Nanobody mutations at the surface of a YdhG-like protein

The target was a YdhG-like domain-containing protein from Bacillota, possibly a single domain of a longer chain.

Target sequence: MVKTTYRTIQDYVQGCDEEYRGRIQDILSICRELVPDAEEKISWGLPTFLYHGYLVQVGQCKGYIGFYPGDDAIREFQEELASYKCTKTAIHLPLHEKLPLALIRRILIFCKEYNETHD

The site spanned strands, loops and helices, and the binder was a nanobody of 124 residues.

Starting nanobody: QVQLQESGGGLVQAGGSLRLSCATSTHRSKYYDMAWFRQAPGKEREFVAVLSGFRDITDYANSVKNRFTISRDNAKNTVYLQMNSLKPEDTAVYYCAAGLAADSPTDPSDYDNWGQGTQVTVSS

Predicted complex (target, then binder):
């Protein structure tokens, strides 16, 4: 079941539990810095960035931040992601650990460039 | 633009099964919300099933829940609708649709790309 109670990413963040907000905002800030032309929306209940197609989603999950850069990115960075729980399309960023902001940045640069060359 | 081509429709007896296929023109279709809609004569196009891009979240119209299953095979760039326990009221043209990051996944207006449709006829 999809819940669509938020119309904007700003509203989504304000609705997050306190311990999630800063971390999600840090990731959103990197997305906006690296891909200022990306379209932002809520899709399937999560903050979503589009840039020459799907770029990334990010959101609050129980006990972790869900970071969804797609299976191409996860395969590309699988060695650096060895210490994180990943699904085919998602990276689980534990809530009570320091965010790997440098790695997140590199992943987003990959996603941006991938979309530009495969559009 | 994703090009979509449906196949697998036909005539089937009530209680029977069919599997519809929707071939997509791109390996990146895995990032699209993929949906099936149907339209019976004289009726509005109605939502049947959707598979979200990426996270593979599914949703179904109440009238088909537990009888129909949407799935995808990314290696073949194809989305399927398995239809079991078919009823005469399932008779319609079935359309495959693709949208990027749908706001309202059950709303046809959220989908930019549509196939031509395939007829499913269920006889009693």
């Amino acid at each position: 079941m999809v819940k669509t109670t938020y119309r904007t990413i700003q509203d989504y963040v304000q609705g997050c539990d306190e311990e999630y907000r800063g971390r999600i905002q840090d990731i959103l800030s990197i997305c906006r810095e690296l891909v200022p032309d990306a379209e932002e929306k809520i899709s399937w209940g999560l903050p979503t960035f589009l840039y020459h197609g799907y770029l990334v989603q990010v959101g609050q999950c129980k006990g972790y931040i869900g970071f969804y850069p797609g299976d191409d990115a996860i395969r590309e960075f699988q060695e650096e992601l060895a210490s994180y729980k990943c699904t085919k399309t998602a990276i689980h960023l534990p809530l009570h650990e320091k965010l790997p902001l440098a790695l997140i940045r590199r992943i987003l640069i990959f996603c941006k460039e991938y979309n530009e060359t495969h559009d | 633009q994703v090009q979509l081509q449906e196949s697998g429709g036909g005539l089937v007896q009530a209680g029977g099964s069919l599997r519809l296929s929707c071939a997509t023109s791109t390996h990146r279709s895995k990032y699209y919300d993929m949906a099936w809609f149907r339209q019976a004569p004289g009726k509005e196009r109605e939502f049947v099933a959707v598979l979200s891009g990426f996270r593979d979240i599914t949703d179904y119209a109440n009238s088909v829940k537990n009888r129909f299953t949407i799935s995808r095979d990314n290696a073949k760039n194809t989305v399927y609708l398995q239809m079991n326990s078919l009823k005469p009221e399932d008779t319609a043209v079935y359309y495959c649709a693709a949208g990027l990051a749908a706001d309202s996944p059950t709303d046809p207006s959220d989908y930019d790309n549509w196939g031509q449709g395939t007829q499913v006829t269920v006889s009693s």

Numbering runs sequentially along each chain, without an antibody scheme. At the outset, the nanobody's CDR1 lay by target D71, D72 and H118, CDR2 by target W44, Y54 and Y68, and CDR3 by target K41, S43 and W44. All structures and binding effects here, however believable, were computed and not measured. Each mutant was built on and ranked against the template, the best design so far. Mutations always refer to the nanobody, and target residues are marked as such.

Mutant 1. R28Q+V50F ranked far lower than the starting template. In CDR1, R28 had rested against target H118, and in CDR2, V50 had packed on target W44. The mutant had no reliable pose. A phenylalanine may have crowded the tryptophan, but the two mutations could not be judged separately.

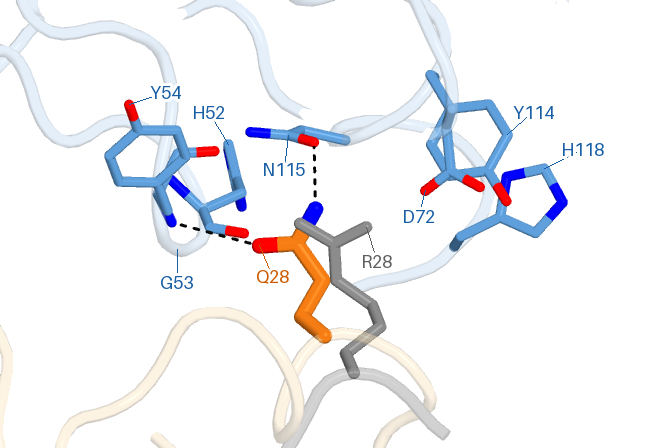
R28Q near target Y114, N115 and H118, with the old side chain gray, the new one orange and target residues blue. Throughout, dashed lines are the polar contacts of just the one model drawn; some don't hold up in repeat predictions, and the text doesn't count them.

Mutant 2. With D33R, the design ranked much lower. D33, in CDR1, had both hydrogen-bonded to and packed against target W44, and without it no convincing complex was predicted. Arginine is longer, oppositely charged and a hydrogen-bond donor, so it probably could not stand in for a compact acceptor beside the indole ring.

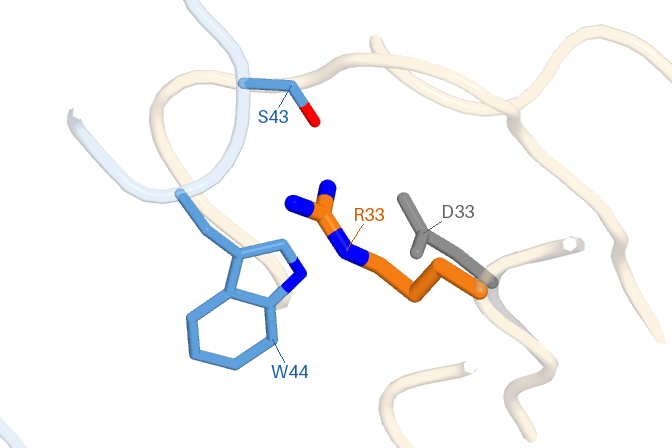
D33R with target S43 and W44.

Mutant 3. D33W+L100Y also fell far below the template in rank. It replaced the aspartate at target W44 and a CDR3 leucine lying on target G53 with large aromatics, and no dependable pose emerged. Losing the aspartate's hydrogen bond might have been enough, though the tyrosine could have contributed.

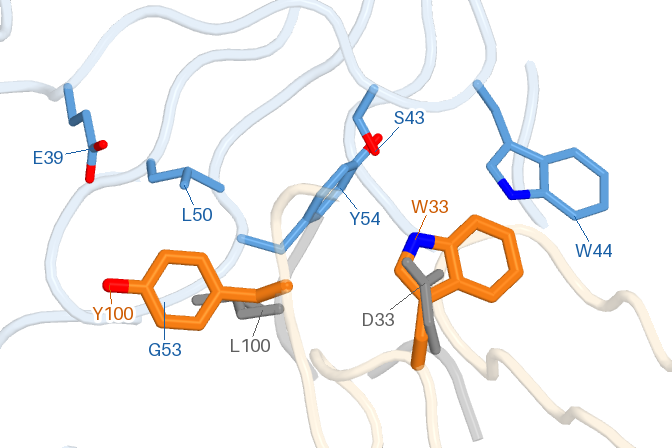
L100Y+D33W with target S43, W44, L50, G53 and Y54.

Mutant 4. D103E ranked higher and became the template. In CDR3, D103 had formed a salt bridge with target K41. Glutamate kept the bridge and also packed against the lysine, plausibly because of its extra methylene. Elsewhere, nanobody Y31 gained a hydrogen bond to the backbone of target D72, and nanobody F54 traded target G70 for Q57.

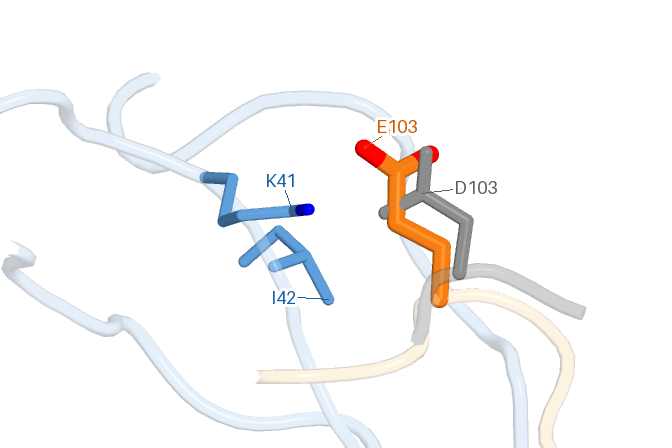
D103E with target K41 and I42.

Mutant 5. R28P+D33R ranked far lower. In the template, R28 hydrogen-bonded to target N115 and packed on H118, while D33 held target W44. The mutant could not be placed with confidence. D33R alone had done the same to the starting design, so this result said little about the proline.

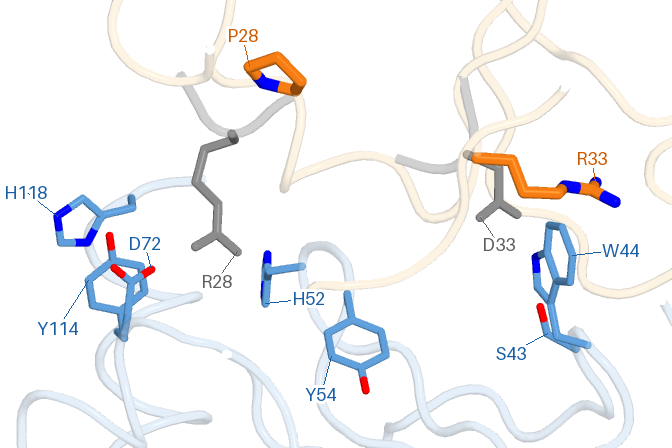
R28P+D33R, laid onto the earlier design's pose, with target W44, Y114 and H118.

Mutant 6. Y31W+R55G took a lower rank. Y31, in CDR1, had packed on target Y54 and G70 and hydrogen-bonded to target D71 and D72; tryptophan kept only the Y54 contact. R55, in CDR2, had hydrogen-bonded to target Q57 and the W44 backbone while lying against L46 and Y68; glycine made no lasting contact. Nanobody K30 also lost its salt bridge to target D72, although it escaped the like charge of target R75. Either mutation could have caused the drop.

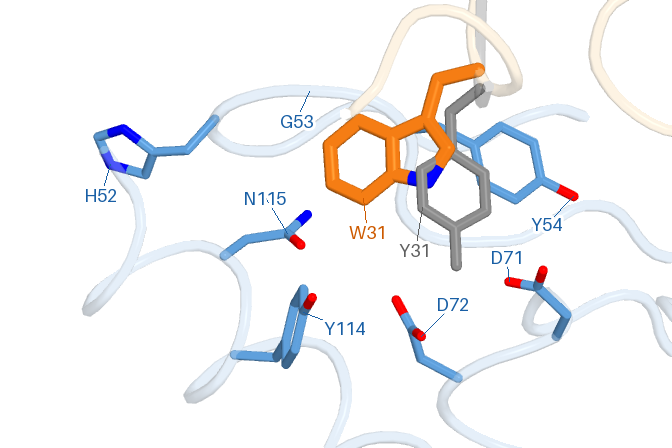
Y31W with target Y54, D71 and D72.

Mutant 7. The ranking was far lower for D33W+A101Q, which yielded no trustworthy pose. A101, in CDR3, had packed on target K41 and L50, with its backbone hydrogen-bonded to target K41 and S43. Glutamine may have been too long for such a close approach, but the loss of D33 at target W44 was again a likely cause.

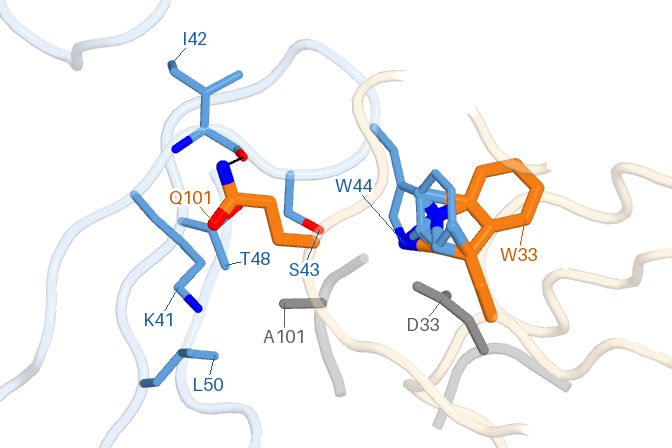
A101Q+D33W with target K41, S43, W44 and L50.

Mutant 8. F54L ranked higher and was carried forward with D103E. The CDR2 phenylalanine had packed on target Y54 and Q57, with a backbone hydrogen bond to target T89. Leucine packed on target Y54, G70 and T89, and its smaller, branched side chain may have fitted more easily. The gain came despite losses: nanobody Y31 left the target D72 backbone, nanobody L100 left target Y54, and nanobody E103 lost its salt bridge to target K41.

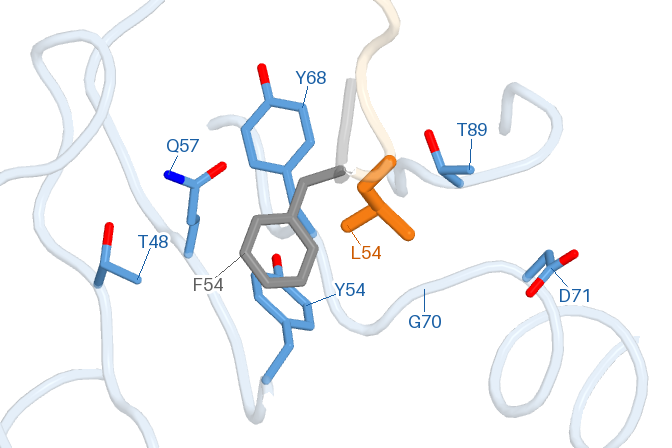
F54L with target Y54, Q57, G70 and T89.

Mutant 9. R28D ranked lower than the new template. Arginine had packed on target H118 and hydrogen-bonded to target N115 and the backbones of H52 and H118. Aspartate instead hydrogen-bonded to target Y114 and sat near the negative charge of target D72. Repulsion and shorter reach probably outweighed a new hydrogen bond between nanobody D33 and target Y54.

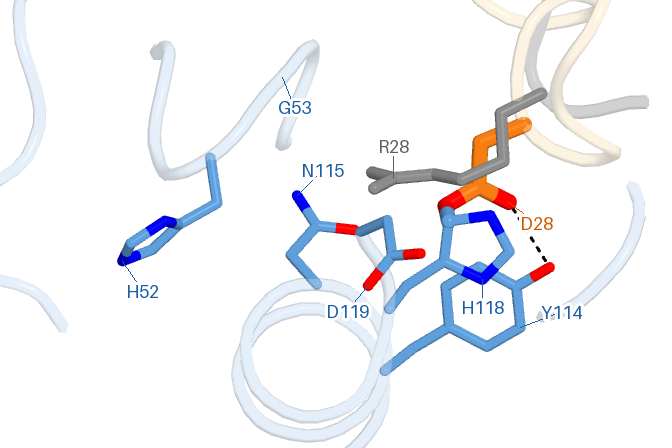
R28D with target H52, Y114, N115 and H118.

Mutant 10. R55N likewise lowered the rank. Asparagine still touched target Y68, but lost the arginine's packing on target L46 and its hydrogen bonds to target Q57 and the W44 backbone. As with glycine earlier, the side chain seemed too short to span these partners.

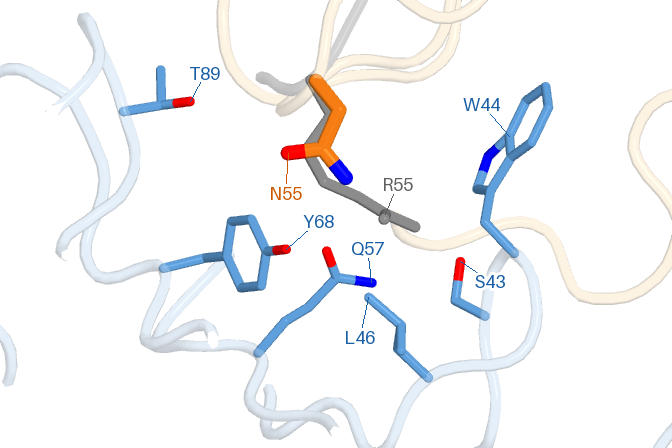
R55N with target W44, L46, Q57 and Y68.

Mutant 11. Y31L+A101S ranked higher, and both mutations joined the template. The pose shifted. Where Y31 had packed on target Y54 and hydrogen-bonded to target D71 and D72, L31 packed on target Y114 and N115 and made a backbone-to-backbone hydrogen bond with target Y54. S101 gave up the alanine's contacts with target K41 and L50, hydrogen-bonding to target S43 and, through its backbone, to target Y54. Nanobody D33 also engaged target Y54, while nanobody L54 exchanged target G70 and T89 for V56, and nanobody R28 lost its bond to target N115. A closer fit around target Y54 may explain the gain, but neither mutation was tested alone.

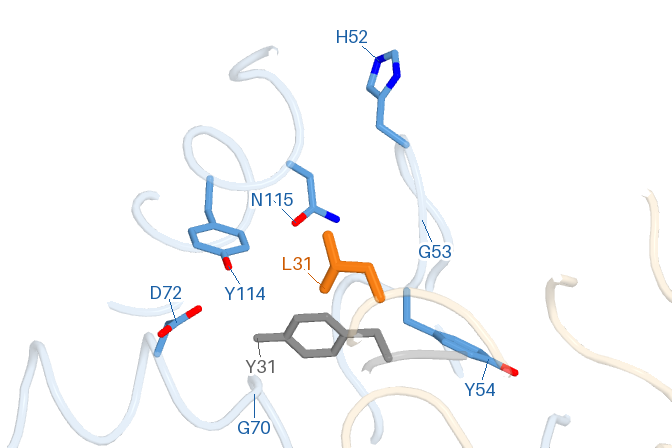
Y31L with target Y54, D72, Y114 and N115.

Mutant 12. G53N+L54W, both in CDR2, ranked lower. Nanobody G53 had only grazed target Y54 and Q57, and asparagine merely brushed target D71, K88 and T89. L54 had packed on target Y54, V56 and Q57. Tryptophan lost V56 but spread over target L55, Y68, P69 and G70, hydrogen-bonding to the Y68 backbone. The wider contact did not explain the drop; excess bulk or the loss of a flexible glycine might have.

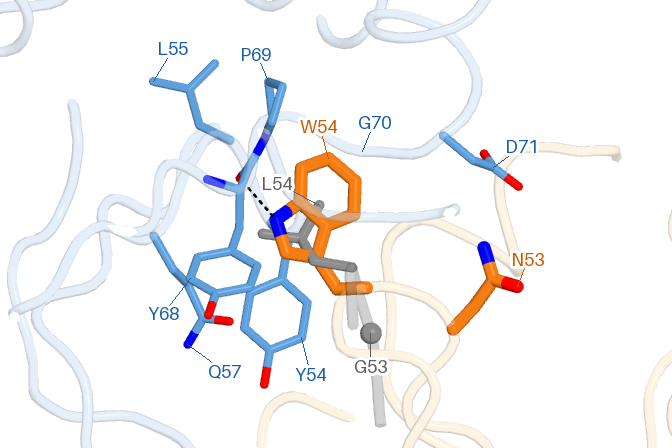
L54W+G53N with target Y54, L55, Q57, Y68, P69 and G70.

Mutant 13. L100I ranked about level with the template and was not kept. Leucine had packed on target G53 and Y54, whereas isoleucine packed on target L50 and Y54. Nanobody S101 gained a backbone hydrogen bond to target S43, and nanobody K30 stopped packing on target D71. This patch appeared to accept either aliphatic shape.

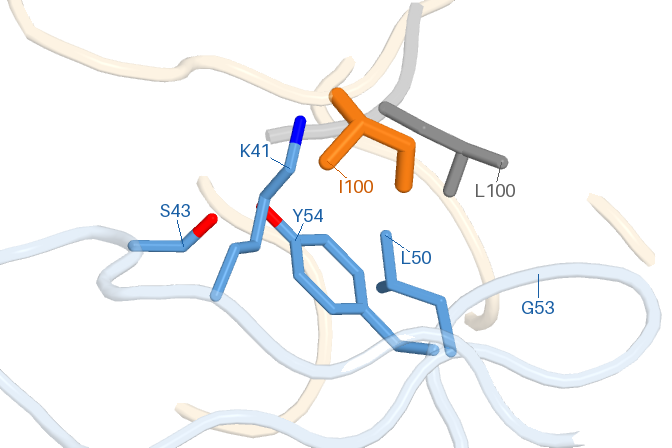
L100I with target L50, G53 and Y54.

Mutant 14. L54F, a return to the original residue, ranked lower. Phenylalanine kept target Y54 but left V56 and Q57 for L55, Y68, P69 and G70, much as tryptophan had. Leucine had now outranked phenylalanine in two backgrounds, which suggested that fit mattered more here than the extent of contact.

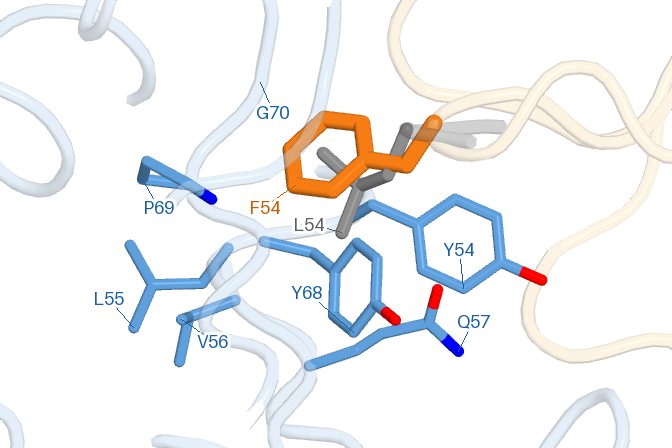
L54F with target Y54, V56, Q57, Y68 and G70.

Mutant 15. S52D ranked far lower. Both serine and aspartate at this CDR2 position packed on target W44, and nanobody K30 and S101 even gained contacts, so the contacts did not account for the large drop. One possibility was the cost of partly burying another negative charge beside the tryptophan, which nanobody D33 already touched.

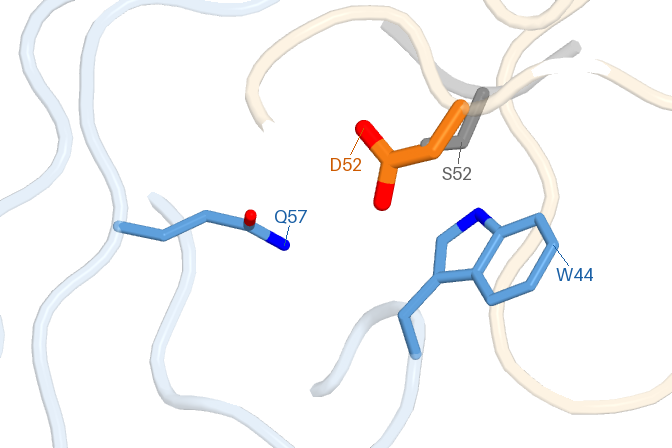
S52D with target W44 and Q57.

The best design overall was mutant 11, carrying Y31L+F54L+A101S+D103E. It ranked far higher than the start, and its interface was predicted with confidence.

Final nanobody: QVQLQESGGGLVQAGGSLRLSCATSTHRSKLYDMAWFRQAPGKEREFVAVLSGLRDITDYANSVKNRFTISRDNAKNTVYLQMNSLKPEDTAVYYCAAGLSAESPTDPSDYDNWGQGTQVTVSS

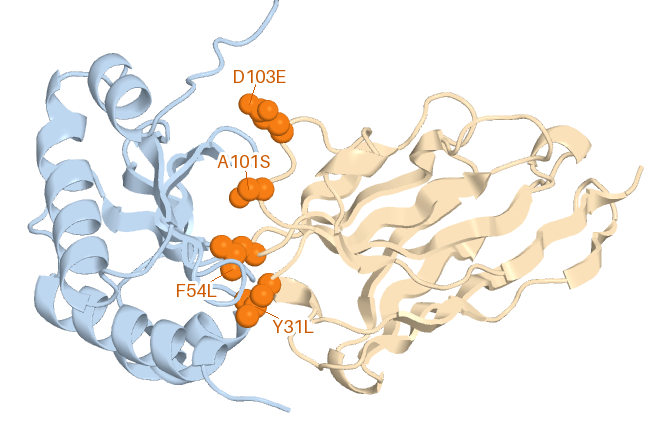
The final complex, with the target pale blue, the nanobody pale orange and side chains that differ from the start as orange spheres.

The predictions favored a binder built around two target aromatics, W44 and Y54. Nanobody D33, V50, S52, I57 and P105 surrounded target W44, with D33 hydrogen-bonding to both aromatics. Compact side chains appeared to suit this cluster. Every mutant with arginine or tryptophan at 33, phenylalanine at 50 or aspartate at 52 ranked far lower, although only D33R and S52D were tested singly.

Around target Y54, the predictions favored medium-sized aliphatic residues: leucine over an aromatic at nanobody position 54, and leucine or isoleucine at 100. Leucine at 31 and a small, hydrogen-bonding serine at 101 were favored as a pair.

Further out, the preferred designs kept a long arginine at nanobody position 55, reaching target W44, L46, Q57 and Y68, and another at 28, which ended up against target Y114. Nanobody K30, never varied, paired with target D71 and D72. Glutamate at 103 helped early on, but its salt bridge was absent from the final interface. The changes to avoid, by these predictions, were shortening R55, placing an acid near target D72, and adding bulk or charge beside target W44.